A nanobody against a RelE/ParE family toxin

A phenylalanine on a strand of our target is the landmark of this site, with charged residues nearby and a helical patch of leucines and alanines alongside. The target is a type II toxin-antitoxin system RelE/ParE family toxin from a Chloroflexota bacterium, and the binder is a nanobody. Every structure and effect on binding described here comes from a prediction model, not from an experiment.

The target sequence is: MSSQDLTLPLRPFHEGAEFSLSFYERRGGASSIADFLAGLARKDRAVLAAHLERVAEHGPLYNPAKSTPLTSYDFLEFRGSGQQRVFWCYASGRRIVLLHGFTKKSSQTPRRELNRGERLRSELRSEIGE

The nanobody starts as: EVQLVESGGGLVQAGGSLRLSCAASGSISSINGMGWYRQAPGKQRVVVASISSRGNTRYSNSVKGRFTISRDNAKNTVYLQMNSLKPEDTAVYYCWLLDSSFLEYWGQGTQVTVSS

Computed backbone of the complex, before any changes:
Amino acid sequence: MSSQDLTLPLRPFHEGAEFSLSFYERRGGASSIADFLAGLARKDRAVLAAHLERVAEHGPLYNPAKSTPLTSYDFLEFRGSGQQRVFWCYASGRRIVLLHGFTKKSSQTPRRELNRGERLRSELRSEIGE
Amino acid sequence: EVQLVESGGGLVQAGGSLRLSCAASGSISSINGMGWYRQAPGKQRVVVASISSRGNTRYSNSVKGRFTISRDNAKNTVYLQMNSLKPEDTAVYYCWLLDSSFLEYWGQGTQVTVSS
Repeated sequence: MSSQDLTLPLRPFHEGAEFSLSFYERRGGASSIADFLAGLARKDRAVLAAHLERVAEHGPLYNPAKSTPLTSYDFLEFRGSGQQRVFWCYASGRRIVLLHGFTKKSSQTPRRELNRGERLRSELRSEIGE
Repeated sequence: EVQLVESGGGLVQAGGSLRLSCAASGSISSINGMGWYRQAPGKQRVVVASISSRGNTRYSNSVKGRFTISRDNAKNTVYLQMNSLKPEDTAVYYCWLLDSSFLEYWGQGTQVTVSS
């Protein structure tokens, strides 16, 4: 068997002029962000998709109001239409990795969603070393 | 609803070649990414190759140089040319597609068996 990595935890889905976008894929092929997108209403998904396309083309800071660092965490947050949020992080090679999405029910991000983001970020770090 | 149908799998001797095809049918908006995953018995499903809407390709290290992914957008079809096949390539190969609304679709899989 090759000593090279046969497992890629990243599901690449879009290439833009500045960044490529990937879903994080857990062991066994599950992806929290893919499941979130599949469960969104068509209009809400379209708004997020348009934002992600612009992120890939121009970078995540093209609209700083839609891309927020989370001070205590090693990941950031994109905003969708209204209450949708997506946790993400940078990876080497001009990659953006989408970790987890959820719909907020209040002005504060629920602790359980932050905990899930932390678990997924830690898993990614273990798989790809960053 | 979108359906993905894989074809081209089978039994082949080591060193041989196979070409997998996956055609997408149904009500499809624009296609974003397409790719191939595989799952060997008792192992997790892993990416083999992917191709973006811009035509940029990525390969797992174990298949780089031996496998080639391509797509025919007029037919909504993705291909995997597999050369220099090895017994460790034995797996069920799944087609994967992401549409422009970021919905993903999976095929039911096609068996590839490489004998020594």

Numbering runs sequentially along each chain, with no antibody scheme. That landmark is target Phe13, and the binder's CDR3 covers it and reaches the helices, while CDR2 gathers around target Glu15. Each variant is compared with the parent sequence, meaning the best design so far. Substitutions are always in the binder.

We begin with Gly33Arg/Arg54Lys, which ranks worse. In the parent, CDR1 Gly33 only grazes target Phe13, while CDR2 Arg54 hydrogen-bonds to the backbone of target Glu15 and forms a salt bridge with Glu57. The variant has no reliable pose. Arginine may crowd position 33, or lysine may miss arginine's interactions.

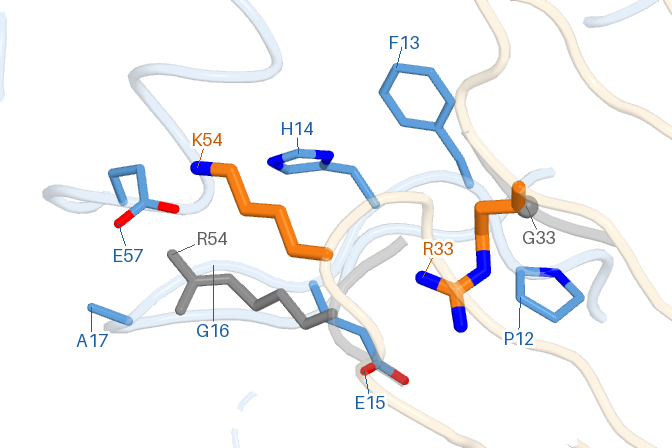
Gly33Arg/Arg54Lys near target Phe13, Glu15 and Glu57, with old side chains gray, new ones orange and target residues blue. These views use one predicted model apiece and draw its polar contacts as dashes; the text goes by what most predictions agree on, which may be fewer bonds.

Leu103Val, in CDR3, is computed to be unfavorable. The leucine rests against Ala38 and Arg45 on the target's helices, and with valine the model cannot place the binder confidently. Valine is also hydrophobic, but it is shorter and branches near the backbone, so reach and shape probably matter.

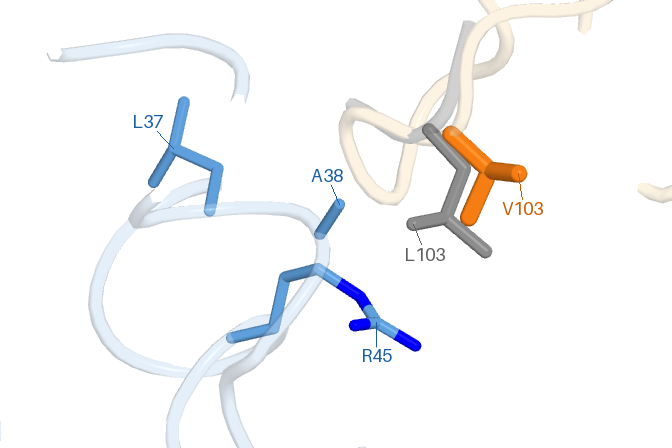
Leu103Val beside target Leu37, Ala38 and Arg45.

With Gly33Asp/Phe102Ser, predicted affinity decreases sharply. CDR3 Phe102 sits among target Phe13, Leu37, Ala49 and Leu52, a hydrophobic hollow that a small, polar serine would hardly fill. Aspartate also puts a charge near Phe13. The pose becomes uncertain, and either substitution could be responsible.

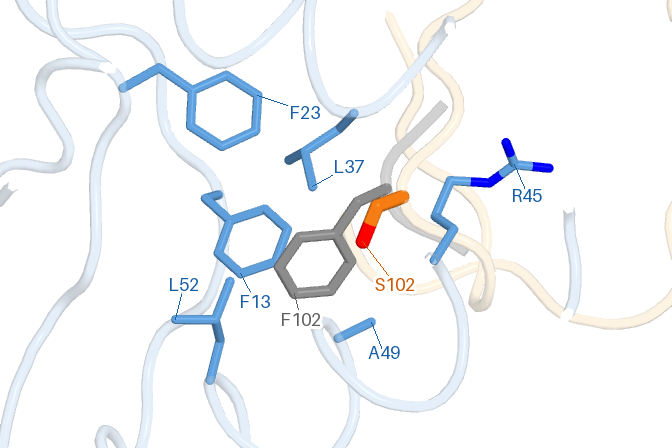
Phe102Ser among target Phe13, Leu37, Ala49 and Leu52.

Asn56Ser/Arg58His, both in CDR2, ranks worse. The original asparagine lies against target Glu15 and the arginine against Pro12. Both replacements are shorter and might fall short of those partners, but no dependable complex emerges to check that.

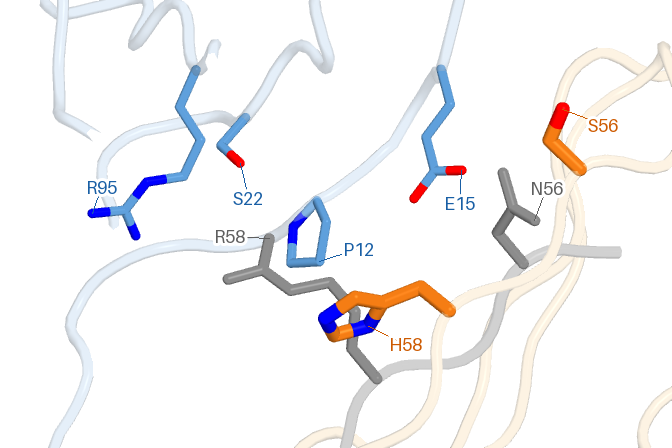
Asn56Ser/Arg58His near target Pro12 and Glu15.

Ser52Leu/Ser100Leu leaves predicted binding essentially unchanged. In CDR2, Leu52 leans on target Glu15 as the serine did, and in CDR3, Leu100 only brushes the helix. Binder Arg58 and Glu104 gain packing, but framework Tyr37 loses its hydrogen bonds to target Arg11 and Glu25, and Val47 leaves target Leu8. The gains and losses may cancel.

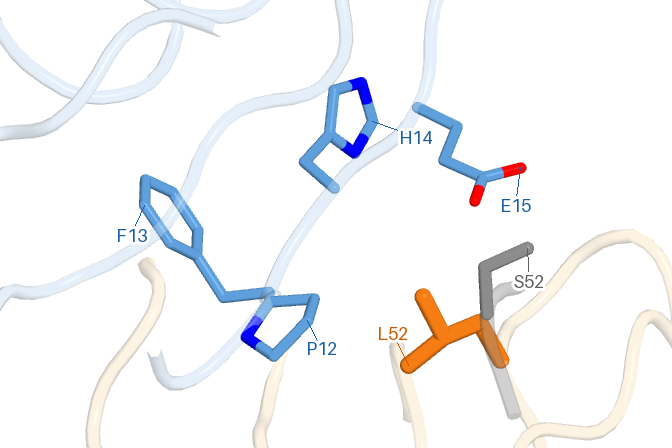
Ser52Leu beside target His14 and Glu15.

Leu103Glu is expected to hurt badly. One might expect glutamate to pair with target Arg45, but no trustworthy pose results. Together with valine, this suggests that the binder needs leucine's nonpolar surface against target Ala38 and, presumably, the hydrocarbon stem of Arg45.

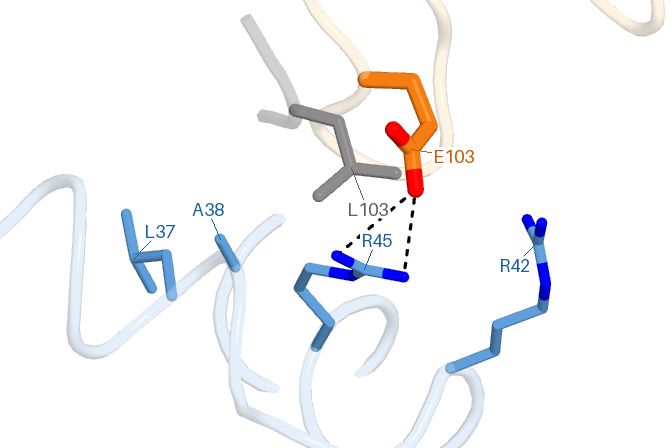
Leu103Glu near target Ala38, Arg42 and Arg45.

Arg58Glu/Ser101Thr ranks about level with the parent. Position 58 gives up target Pro12 and finds no stable partner. In CDR3, Ser101 hydrogen-bonded to target Arg45 through its backbone, and threonine both bonds to and packs against that residue. Binder Ser52 also gains a hydrogen bond to Glu15, so these additions may offset the loss.

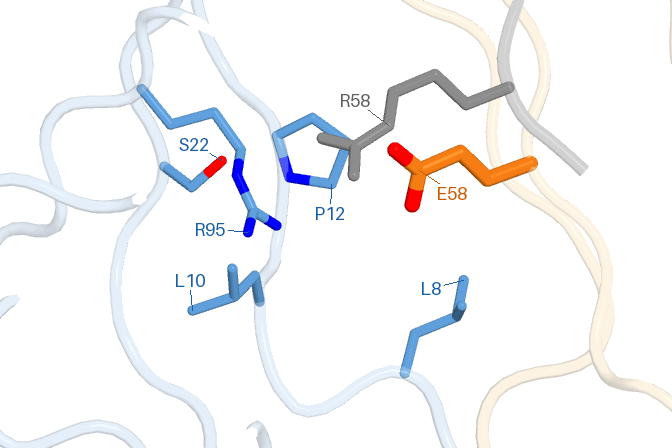
Arg58Glu near target Leu8, Leu10 and Pro12.

For Ser52Thr, predicted affinity hardly moves. With an extra methyl group, the residue now touches target His14 as well as Glu15, while binder Arg54 slips off target Gly16. Position 52 seems to accept a larger side chain without profiting from it.

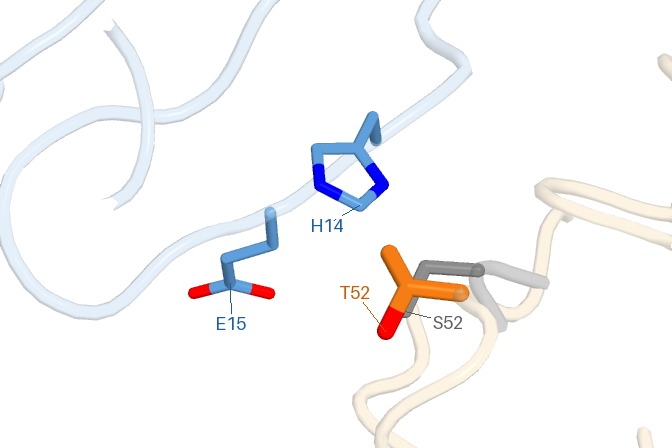
Ser52Thr against target His14 and Glu15.

Asn56Arg is computed to be neutral. Arginine keeps the packing on target Glu15 and adds a salt bridge to it. Binder Ser52 gains a hydrogen bond there, though Arg54 stops packing on the same glutamate. Perhaps the new charge pair barely repays the cost of displacing water and ordering a long side chain.

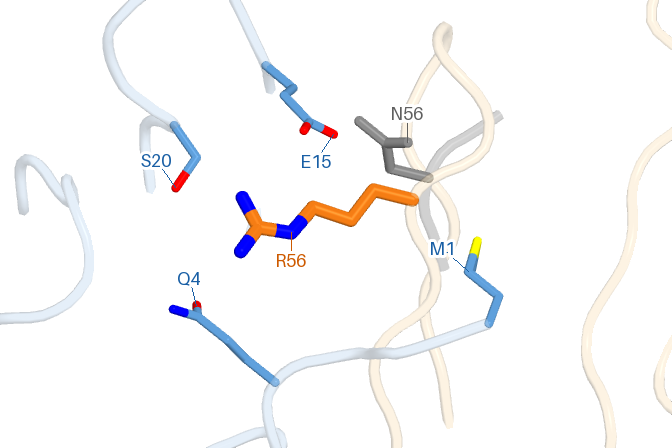
Asn56Arg beside target Glu15.

Predicted binding is reduced by Leu98Arg. This CDR3 leucine lies on target Phe13 and Phe23, and with arginine the binder's placement is unresolved. A positive charge plausibly suits that aromatic surface poorly, especially with target Arg11 nearby.

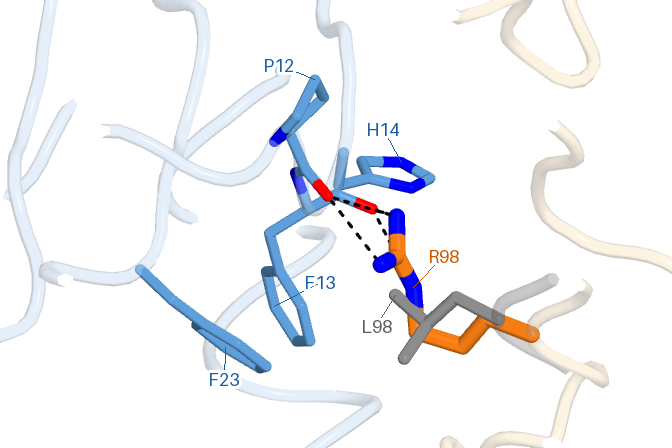
Leu98Arg near target Phe13 and Phe23.

Leu98Phe/Leu103Asp also ranks worse, with no convincing pose. Phenylalanine is chemically reasonable against the target's two rings, but aspartate removes the leucine that covered target Ala38 and Arg45. Given the earlier results at 103, aspartate is the likelier cause, and the ring at 98 cannot be judged separately.

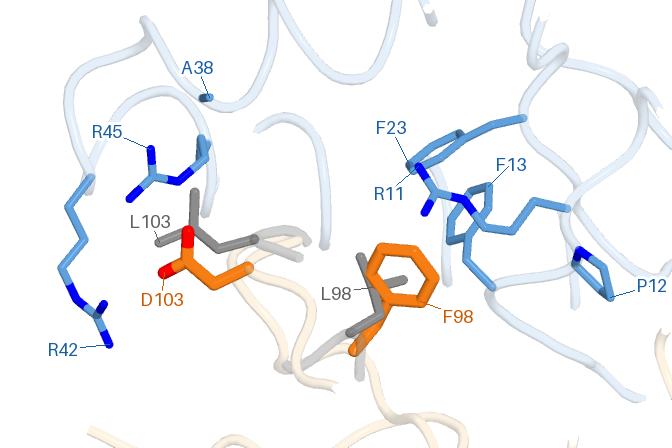
Leu98Phe/Leu103Asp near target Phe13, Phe23, Ala38 and Arg45.

Arg54Tyr is computed to be unfavorable. The arginine packs along target Glu15 and Gly16, bonds to the Glu15 backbone and pairs with Glu57. Tyrosine cannot supply that salt bridge, and the pose loses definition. Since lysine was also part of a poorer variant, arginine's reach and broad charged tip may both count.

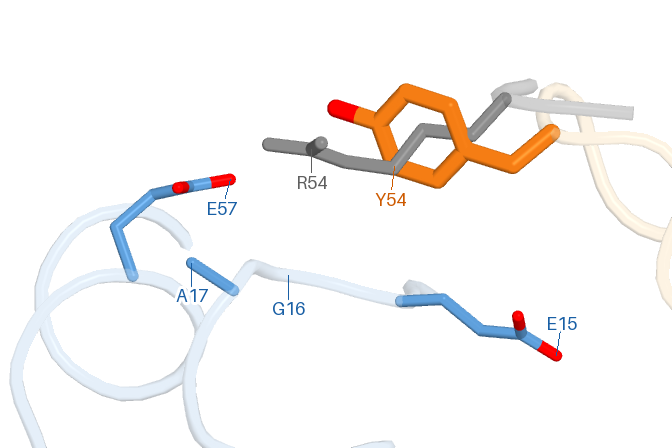
Arg54Tyr near target Glu15, Gly16 and Glu57.

With Gly33Ala/Leu98Tyr, predicted affinity increases. Alanine turns glycine's glancing touch on target Phe13 into real packing. Tyrosine keeps Phe13 and Phe23, and adds packing and a hydrogen bond with target Arg11. Elsewhere, binder Ser52 bonds to Glu15, while Arg58 leaves Pro12 and Trp96 leaves Phe13. Fuller coverage of the aromatic patch is a plausible explanation, though the credit cannot be divided. Both substitutions enter the parent sequence.

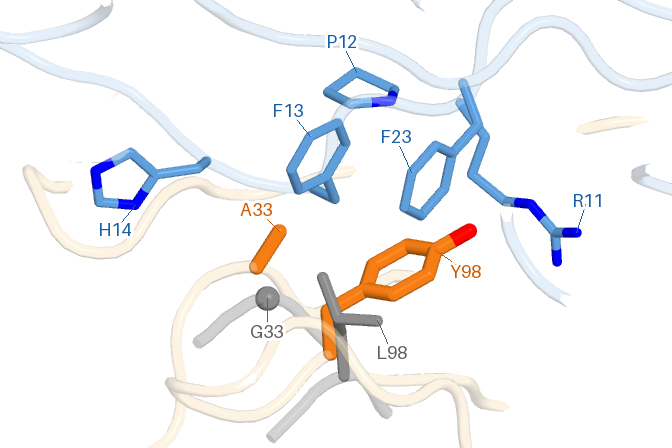
Gly33Ala/Leu98Tyr against target Arg11, Phe13 and Phe23.

Ser30Arg/Phe102Leu ranks better than that new parent. CDR1 Ser30 had no lasting contact, whereas arginine forms a salt bridge with target Glu53. Phe102, in this parent, touches target Phe13, His14, Ala49 and Leu52. Leucine gives up His14 and adds Leu37, Arg45 and Leu48, suggesting a closer fit to the helices. Binder Asn32, Arg58 and Ser101 also regain contacts with His14, Pro12 and Arg45, respectively. Either substitution could drive the gain, and both are carried forward.

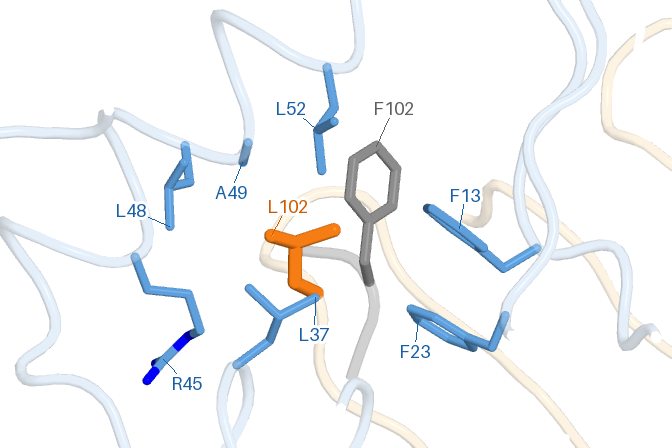
Phe102Leu among target Phe13, Leu37, Arg45, Leu48, Ala49 and Leu52.

Asn56Thr is expected to help. By now the asparagine both packs on and hydrogen-bonds to target Glu15, and threonine keeps only the hydrogen bond, so the contacts do not explain the gain. Its branched, less flexible side chain might steady the loop in a way serine and arginine would not. Thr56 joins the parent sequence.

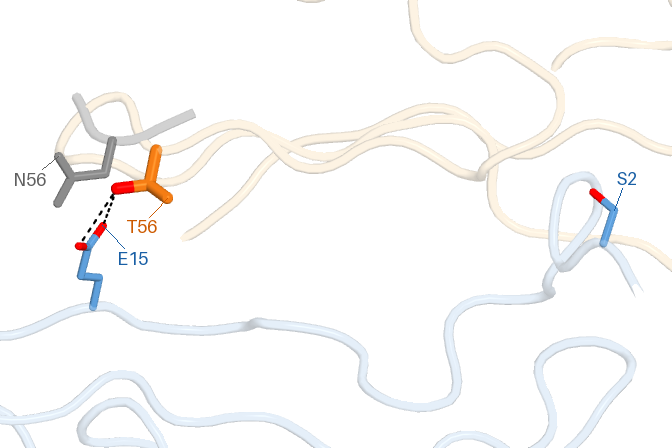
Asn56Thr beside target Glu15.

Arg58Lys makes no appreciable difference to predicted binding. Lysine keeps the positive charge and the packing on target Pro12, and it also reaches Leu6. That added contact brings no evident advantage, and the parent keeps its arginine.

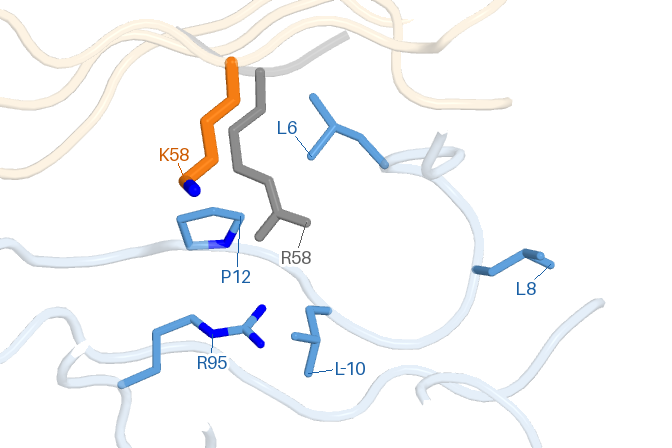
Arg58Lys near target Leu6 and Pro12.

For Arg58Met, predicted affinity decreases. Methionine touches target Leu6 and Pro12 just as lysine does, so packing cannot account for the difference. Losing the positive charge might matter, but glutamate was tolerated here alongside Ser101Thr in an earlier parent, which leaves the reason open.

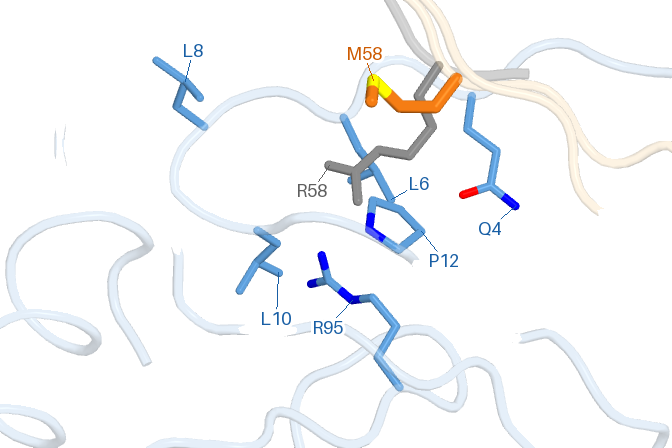
Arg58Met near target Leu6 and Pro12.

Ser50Thr, in CDR2, is computed to be favorable and is kept. Serine just skims target Pro12, and threonine lightly touches both Pro12 and Leu6. The methyl group may fill a small gap or steady the binder, but such faint contacts explain little.

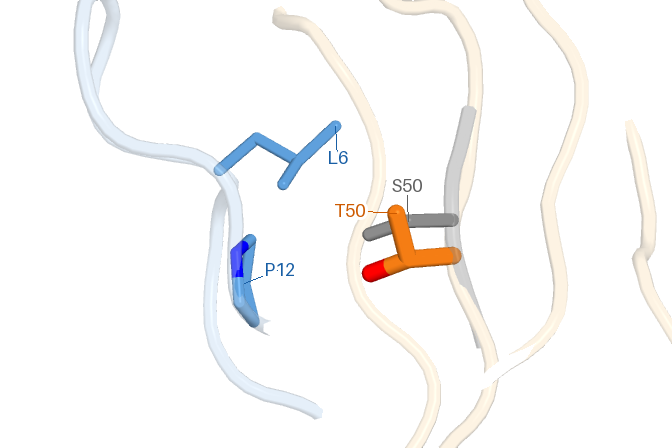
Ser50Thr near target Leu6 and Pro12.

The best design therefore carries Ser30Arg/Gly33Ala/Ser50Thr/Asn56Thr/Leu98Tyr/Phe102Leu. It ranks far better than the start, and its interface is predicted with confidence.

Its sequence is: EVQLVESGGGLVQAGGSLRLSCAASGSISRINAMGWYRQAPGKQRVVVATISSRGTTRYSNSVKGRFTISRDNAKNTVYLQMNSLKPEDTAVYYCWLYDSSLLEYWGQGTQVTVSS

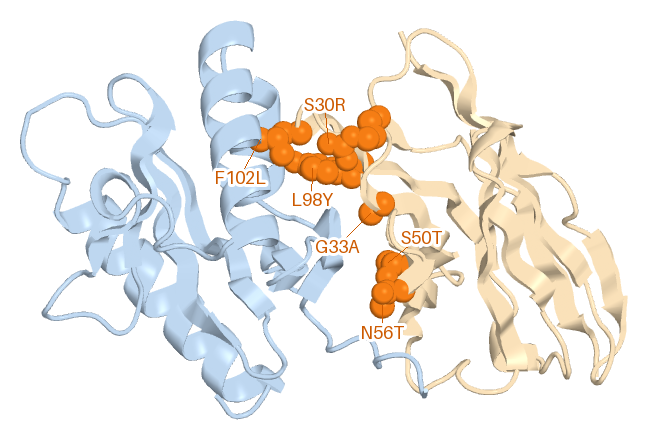
The final complex, with the target pale blue, the binder pale orange and the side chains that differ from the start as orange spheres.

In this model the binder also engages the target's N-terminal loop, where Arg58 hydrogen-bonds to Gln4, Tyr59 makes a backbone hydrogen bond with Leu6, and Lys64 pairs with Asp5. Some earlier contacts are absent: binder Tyr98 no longer bonds to Arg11, and Leu102 has moved off Phe13.

So what does this target want? The predictions favor covering its Phe13 and Phe23 with uncharged side chains, here a small alanine at binder position 33 and tyrosine at 98, with Trp96 alongside. Against the helices they favor leucines at 102 and 103. Around this core they favor arginines at 54 and 30, facing target Glu57 and Glu53, and threonines at 50 and 56, the latter bonding to Glu15. Arginine and lysine serve about equally at 58. The support for positions 30, 33, 98 and 102 comes from paired substitutions, so it is less specific. Binder Tyr37 and Glu104, which meet target Glu25 and Arg11, are never varied.

The predictions argue against shortening or charging Leu103, and against arginine at 98, tyrosine at 54 or methionine at 58. Less directly, they discourage a charge at 33 or a small polar residue at 102. Extra bulk at 52 and a new salt bridge from 56 bring no computed gain, so an added contact alone is not enough to make a design rank better.